# Editing a minibinder against a DUF4145 domain-containing protein

The target is a DUF4145 domain-containing protein.

Target sequence: MLVKAKYSDWGNAYVNVSVTDICPNCGRGIEPIVKDTSFYKDDSSHILFLTLFCNACKHAWVDSFDYDSDYASAWPKHWHQYREIPTDLPKELQSLSAQGTRTYIQAIQAEIDGYDTLVGIGLRKALEFFLKDFLILTNPDNKEDIQEKQLGKVITNYIQEPSLLSLARATTWLGNDETHYVRKHTDQDLQDLKKFLKATIRFLEYQLTIIDAHEFVNRPKKS

Starting binder: MSFLKGMSDEEKRELLSEMIDGQKSTLDNIDEIKKSDSPDKEEMLENLEEILEVIAEVIRSILSA

The predicted pose of the binder on its target:
Amino acid sequence: MLVKAKYSDWGNAYVNVSVTDICPNCGRGIEPIVKDTSFYKDDSSHILFLTLFCNACKHAWVDSFDYDSDYASAWPKHWHQYREIPTDLPKELQSLSAQGTRTYIQAIQAEIDGYDTLVGIGLRKALEFFLKDFLILTNPDNKEDIQEKQLGKVITNYIQEPSLLSLARATTWLGNDETHYVRKHTDQDLQDLKKFLKATIRFLEYQLTIIDAHEFVNRPKKS
Amino acid sequence: MSFLKGMSDEEKRELLSEMIDGQKSTLDNIDEIKKSDSPDKEEMLENLEEILEVIAEVIRSILSA
């Protein structure tokens, strides 16, 4: 729906803004109340931020709009169209484990969306894919066994390197399905899981770099 | 680290032993990379030092629990 919002650097100019008619909190059809207007502007961007209010459930939120100065109008900036979250995963690990990468991105999205119970599950599953895909690379004759076994058994049976073993074991204590049914998942437990996952990713990156260097002796660089 | 609260003394001892072994291995890897001519040397050392920091944090947490 179109509403007038107060926007000017010079006083009482108005902009016609296309706003939602559905409350993002209660799902009711509403006419949102504009409580405030702010902006960001640079050489390539002119974005309005509207503080909107649902009179039905008393929820307030901020929406972003692309401003068109030629027509004194603004249209929703579709942040949701760009749900591909930038990831800090190394490219070598992404190439090794497409399933681990996809699961990791989904877990980060679940955290952004406030699905706290799902974040830890998703991160543990991403770790399982990363570890299993690495162990398949280094143990190709055992591929089917590694794929079928639970993570805890794969760690026990296939990880010999003490640095990787220690990190994988620590992650197991953070709520692996083979230990106690539930340790309460607190914000601190999730932060600890993220630390171990990040450290495991760094170790796998280090090992992949070594593996590529050994193969490079007789081949062009793959990175 | 809060996950230590539910661990038995035996479980903590086993984890501590594994963390110490991981720490020794990480330090050995750091020493080997420092001696190498790898073009990726600085990146690998940064990764190993981050790993070492996490292992050290777990060890400190176990010893203070």

All structures and binding effects here are computed, and none has been tested by experiment.

## The binder's first helix and the face opposite Tyr206 and Arg202

If we introduce N29H, should we expect the binder to improve? Yes, improvement is expected. Asn29, in the binder's second helix, only rests against the target's Tyr206. Histidine, whose ring can both donate and accept hydrogen bonds, lies against the target's Glu161 and Tyr206 and bonds to both. The binder's Ser25 also gains a hydrogen bond to the target's Ser163. This polar network may explain the gain, and the mutant becomes the working design.

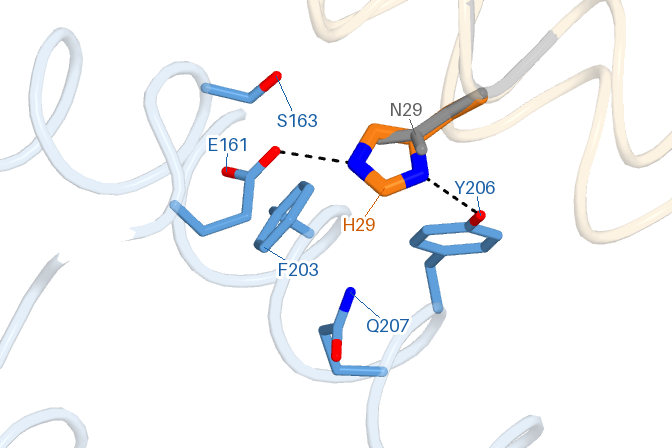
N29H near the target's Glu161, Ser163 and Tyr206, with the old side chain gray, the new one orange and target residues blue. Throughout, dashed lines are the polar contacts of just the one model drawn; only those that persist from model to model count as bonds in the text.

Is G6D tolerated without loss of affinity? Yes, predicted affinity is unchanged. Gly6, in the first helix, has no lasting contact, and aspartate only grazes the target's Arg183, probably too lightly for the opposite charges to matter. The working design keeps glycine.

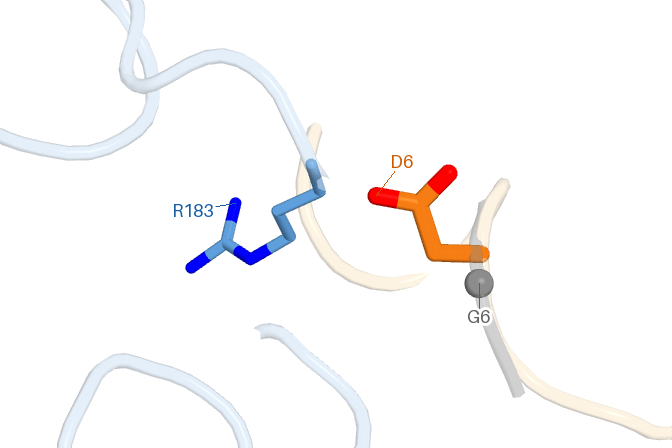
G6D beside the target's Arg183.

Is the E50D mutant a stronger or weaker binder than the working design? Neither, it is predicted to be on par. Glu50, in the third helix, lies along the target's Lys198 and Arg202 and forms salt bridges with both. The shorter aspartate keeps only the bridge to Arg202, suggesting that the reach to Lys198 is dispensable. Glu50 stays.

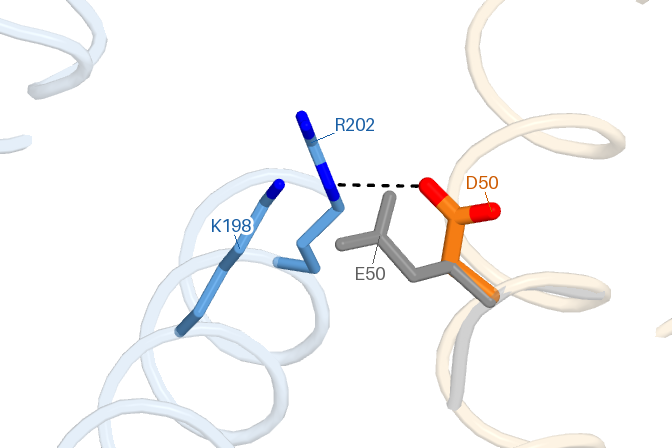
E50D with the target's Lys198 and Arg202.

Should we expect S2P to improve the binder? No, expect no meaningful change. Ser2, at the start of the first helix, touches the target's Gln188 and hydrogen-bonds to its Asp189 and Asp192. Proline, lacking both a hydroxyl and a backbone NH, retains only the Gln188 contact. Those bonds apparently add little, and the edit is set aside.

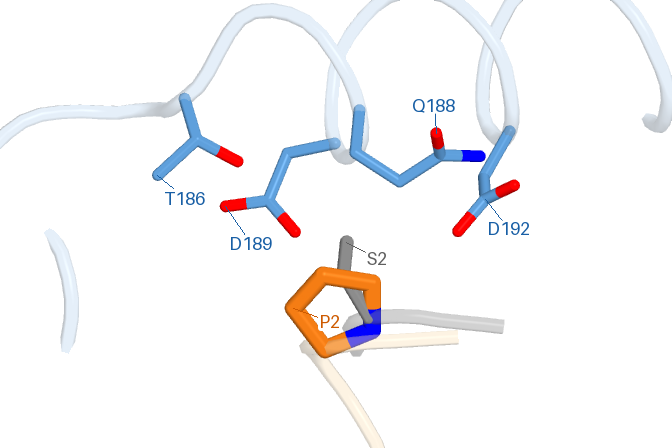
S2P near the target's Gln188, Asp189 and Asp192.

Is I33F tolerated without loss of affinity? Yes, with no predicted change. Both side chains sit against the target's Tyr206 from the second helix, while contacts elsewhere are gained and lost. An aromatic ring seems to offer nothing beyond isoleucine's nonpolar surface, so Ile33 remains.

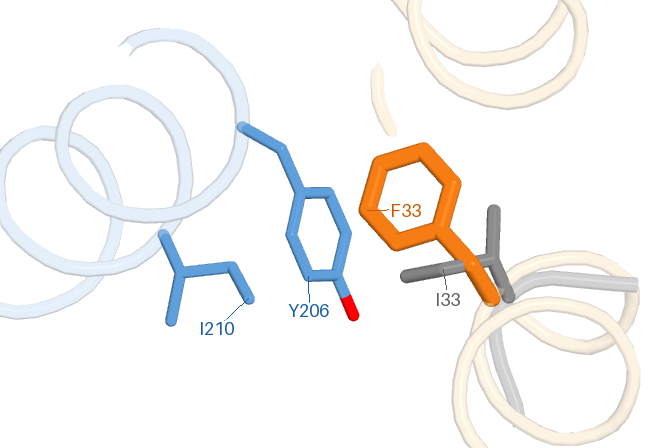
I33F with the target's Tyr206 and Ile210.

## The patch around the target's Phe196

Does the F3A mutant bind more strongly or more weakly than the working design? More weakly, by prediction. From the first helix, Phe3 covers the target's Trp173, Leu174 and Phe196 and touches its Asp192. Alanine contacts Leu174, Asp189 and Asp192 but reaches neither aromatic ring. A new backbone hydrogen bond to Asp192 apparently cannot replace that hydrophobic cover, and Phe3 is retained.

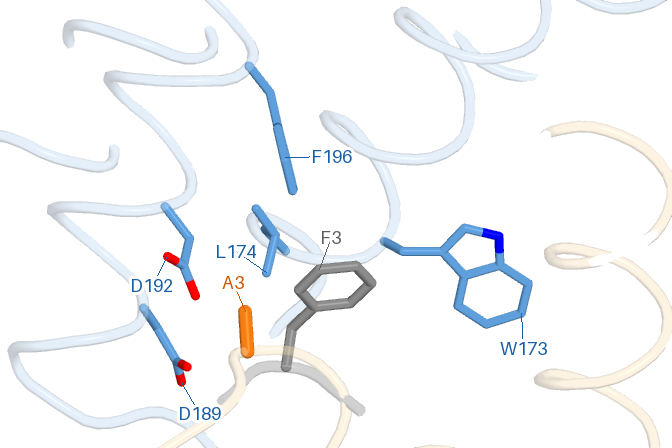
F3A among the target's Trp173, Leu174, Asp192 and Phe196.

If we introduce F3M, H29G and E43V together, should the binder improve? No, expect a steep decline. The edits remove the ring over the target's Phe196, the hydrogen bonds to its Glu161 and Tyr206, and a negative charge near its Glu205. Glycine also tends to loosen helices. The mutant cannot be placed reliably on the target, so its contacts are unknown and no single edit can be blamed. It is discarded.

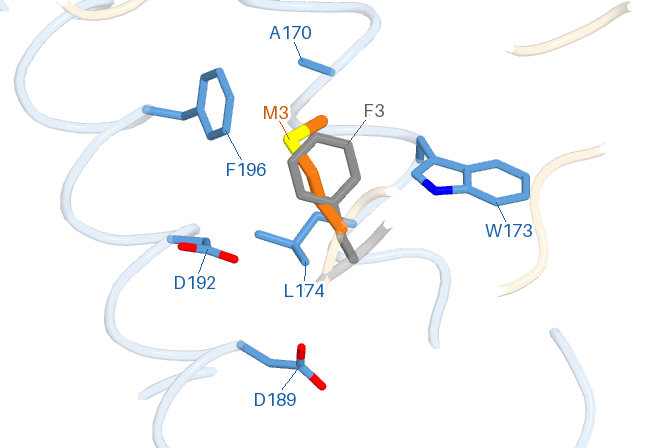
F3M near the target's Trp173, Leu174 and Phe196.

Is V54A tolerated without loss of affinity? No, the predicted loss is large. Val54, in the third helix, nestles against the target's Phe196 and Ala199, whereas alanine touches only Phe196. The binder's Ser2 also loses contacts, and its Glu57 approaches the target's like-charged Asp192. Shrinking the side chain plausibly leaves a hydrophobic gap and shifts the fit. Val54 stays.

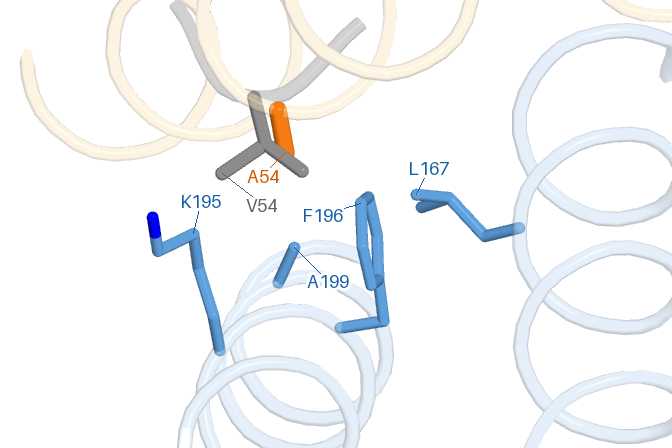
V54A with the target's Phe196 and Ala199.

## The acidic edges at Asp189 and Glu205

Is the S2D mutant stronger or weaker than the working design? Neither, the predictions are level. Aspartate keeps the contact with the target's Gln188 and the backbone bond to its Asp192, but loses serine's other hydrogen bonds to Asp189 and Asp192. As with proline, these appear expendable. The edit is not adopted.

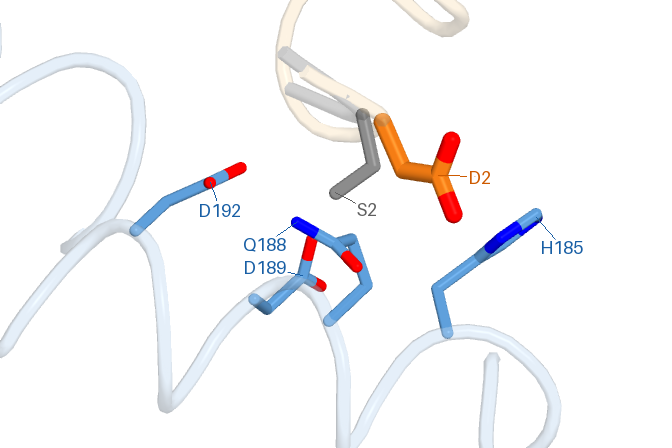
S2D near the target's Gln188, Asp189 and Asp192.

Should we expect E43K to improve the binder? Yes, improvement is expected. Glu43, in the third helix, holds a negative charge close to the target's Glu205. Lysine lies against that glutamate and forms a salt bridge. Relief of the repulsion, the new attraction or both could account for the gain, which comes despite the binder's Phe3 losing touch with the target's Trp173. This mutant is now the working design.

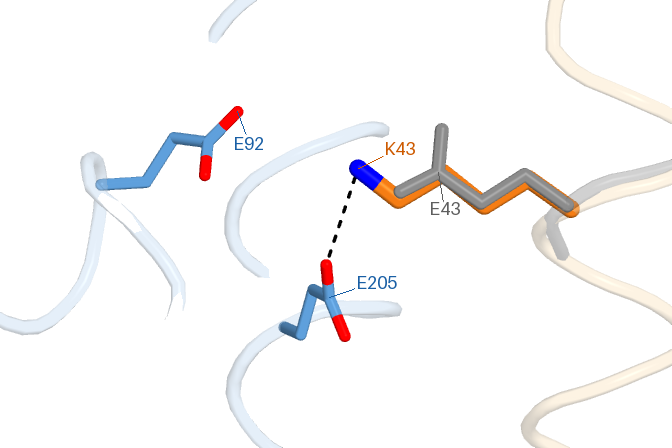
E43K with the target's Glu92 and Glu205.

## The binder's second and third helices

Are L15F, E18K and E50Q tolerated together without loss of affinity? No, predicted affinity falls. In the second helix, Leu15 skims the target's Trp173, while phenylalanine settles against its Ala170. Lys18 replaces a salt bridge to the target's Arg169 with a like-charge pairing. In the third helix, neutral Gln50 trades salt bridges with the target's Lys198 and Arg202 for a hydrogen bond to Arg202. Poorer charge matching is a plausible cause, but the edits are not separated, and none is kept.

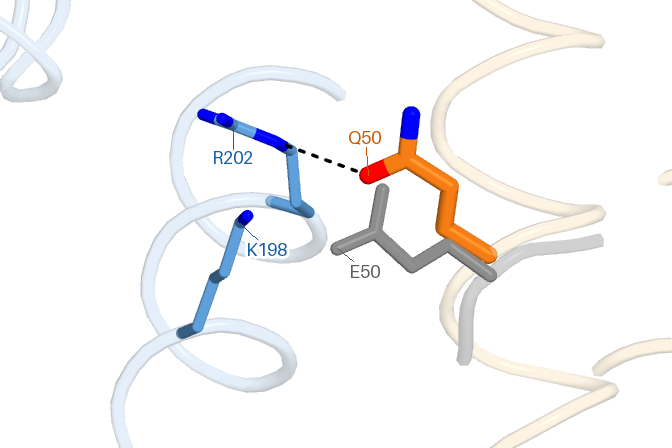
E50Q with the target's Lys198 and Arg202.

Is the E11M mutant a stronger or weaker binder than the working design? Neither, in the prediction. Glu11, early in the second helix, just brushes the target's Trp173, and methionine makes fuller contact. Although a nonpolar chain suits that ring, the extra contact brings no evident benefit. Glu11 stays.

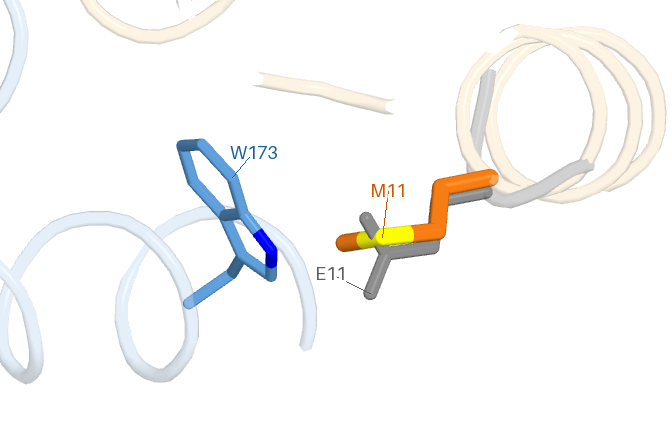
E11M beside the target's Trp173.

If we introduce L48I, should the binder improve? No, expect a decline. Both residues contact the target's Tyr206 from the third helix, and the binder's Phe3 even regains the target's Trp173, so the contacts do not explain the result. Isoleucine branches closer to the backbone and may fit this helical position less well. Leu48 is retained.

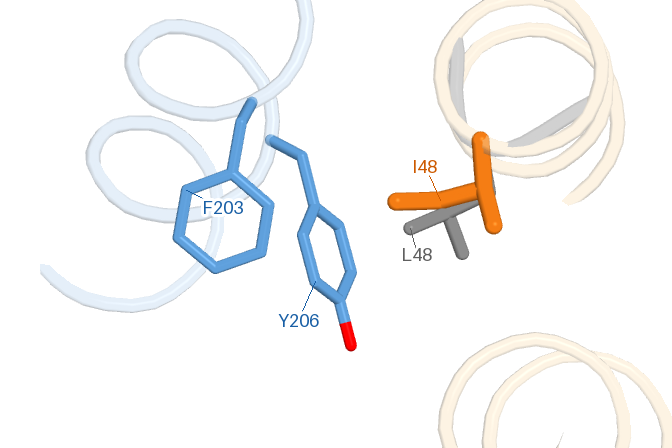
L48I with the target's Phe203 and Tyr206.

Are S2P, G6D and E18Y tolerated together without loss of affinity? Yes, and predicted affinity even improves. Pro2 again gives up serine's hydrogen bonds and keeps the target's Gln188, while Asp6 grazes its Trp173. Tyr18 exchanges the salt bridge with the target's Arg169 for broad contact across Leu165, Ser166 and Arg169. The binder's Leu15 and Val54 also gain contacts with the target's Ala170 and Lys195, respectively.

S2P and G6D were each neutral on an earlier design, which makes the tyrosine ring a plausible contributor, but E18Y is never tested alone. All three edits enter the working design.

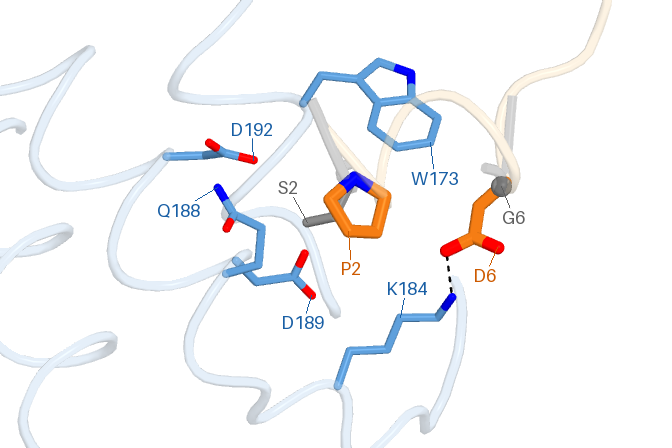
S2P and G6D near the target's Trp173, Gln188, Asp189 and Asp192.

## Around the target's Glu161, Trp173 and Glu205

Is the H29N mutant stronger or weaker than the working design? Neither, it is predicted to be about equal. Asparagine still touches the target's Tyr206, but histidine's hydrogen bonds to Glu161 and Tyr206 disappear, as does the bond from the binder's Ser25 to the target's Ser163. Histidine's earlier advantage therefore seems to depend on the rest of the binder, in a way the contacts do not explain. His29 stays.

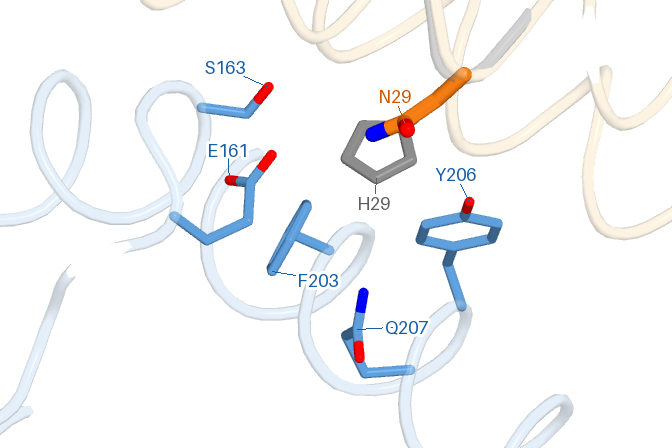
H29N near the target's Glu161, Ser163 and Tyr206.

Should we expect E11M to improve the present working design? No, expect no meaningful change. Here Glu11 rests against the target's Trp173, while methionine only skims Trp173 and Thr179. The closer contact has switched sides with the same outcome, suggesting that it matters little. Glu11 is again retained.

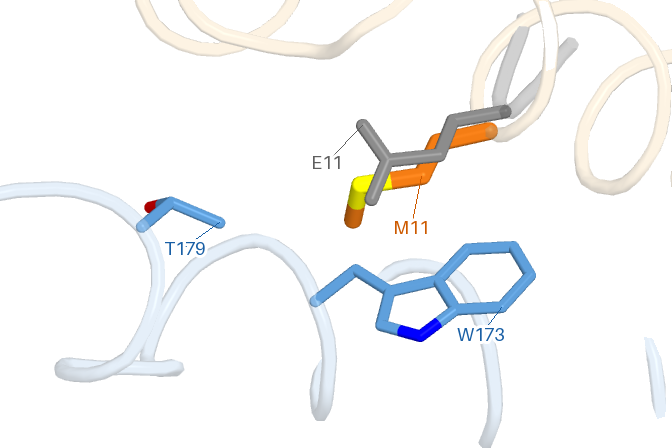
E11M with the target's Trp173 and Thr179.

Are S25K, H29V and M44L tolerated together without loss of affinity? No, a severe loss is predicted. In the working design, Ser25 hydrogen-bonds to the target's Glu161 and Ser163 and touches its Pro162. His29 bonds to the target's Glu161 and Tyr206, and Met44, in the third helix, contacts its Tyr206 and Thr209. Lysine may be too long for serine's place, and valine's side chain cannot hydrogen-bond. However, the mutant has no dependable binding arrangement, so the cause stays uncertain. All three edits are dropped.

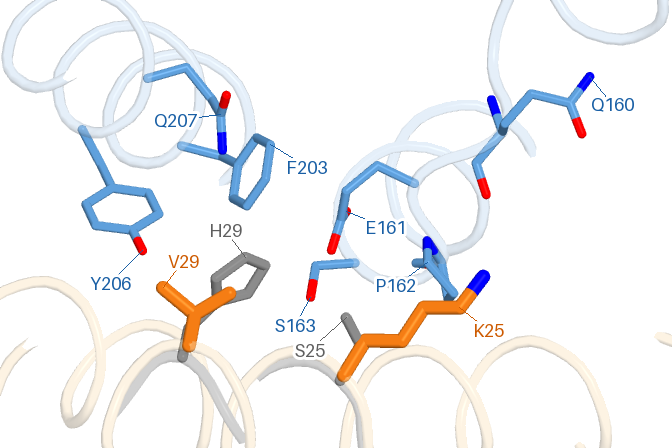
H29V and S25K, laid onto the earlier design's pose, near the target's Glu161, Pro162, Ser163 and Tyr206.

Is the K43I mutant a stronger or weaker binder than the working design? Neither, they are modelled as comparable. Isoleucine gives up the salt bridge to the target's Glu205 and makes no lasting contact, and the binder's Asn47 loses a hydrogen bond to the backbone of the target's Arg202. This suggests that E43K helped mainly by removing repulsion. Lys43 stays.

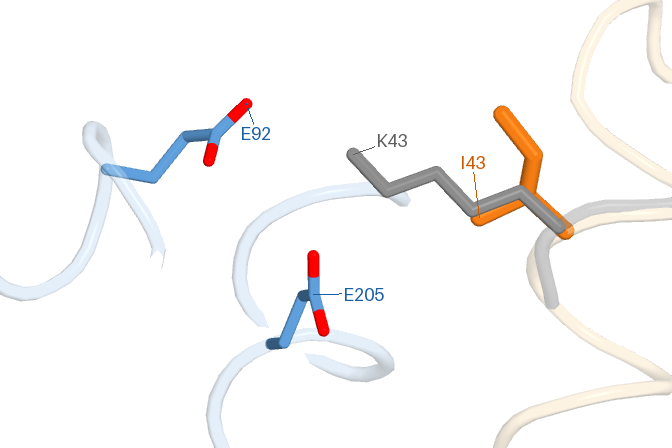
K43I with the target's Glu92 and Glu205.

## What this target wants from a binder

The best design carries S2P, G6D, E18Y, N29H and E43K. It is predicted to bind far better than the starting binder, with a confidently modelled interface.

Final binder: MPFLKDMSDEEKRELLSYMIDGQKSTLDHIDEIKKSDSPDKEKMLENLEEILEVIAEVIRSILSA

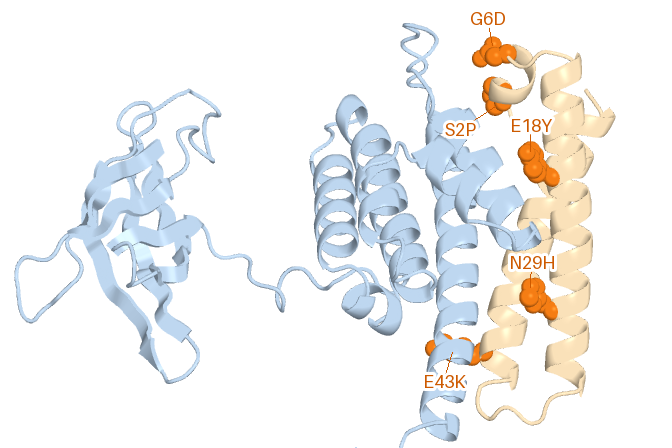
The whole final complex, with the target pale blue, the binder pale orange and side chains that differ from the start as orange spheres.

The predictions favor well-fitted hydrophobic side chains: the binder's Phe3 over the target's Leu174 and Phe196, Val54 against its Phe196 and Ala199, and Leu48 against its Tyr206. Alanine at position 3 or 54 is disfavored, as is isoleucine at 48.

Near the target's Glu161 and Ser163, they favor keeping the binder's polar Ser25 and His29, although asparagine serves at 29 in the final design. Tyrosine at binder position 18, across the target's Leu165, Ser166 and Arg169, belongs to a favorable combination, while lysine there belongs to an unfavorable one.

Opposite the target's Glu205, the predictions favor avoiding a negative charge at binder position 43, where lysine and isoleucine perform alike. Opposite its Arg202, either acidic residue serves at position 50. Binder positions 2, 6, 11 and 33 tolerate the replacements tried, and gaining a contact there does not by itself improve predicted binding.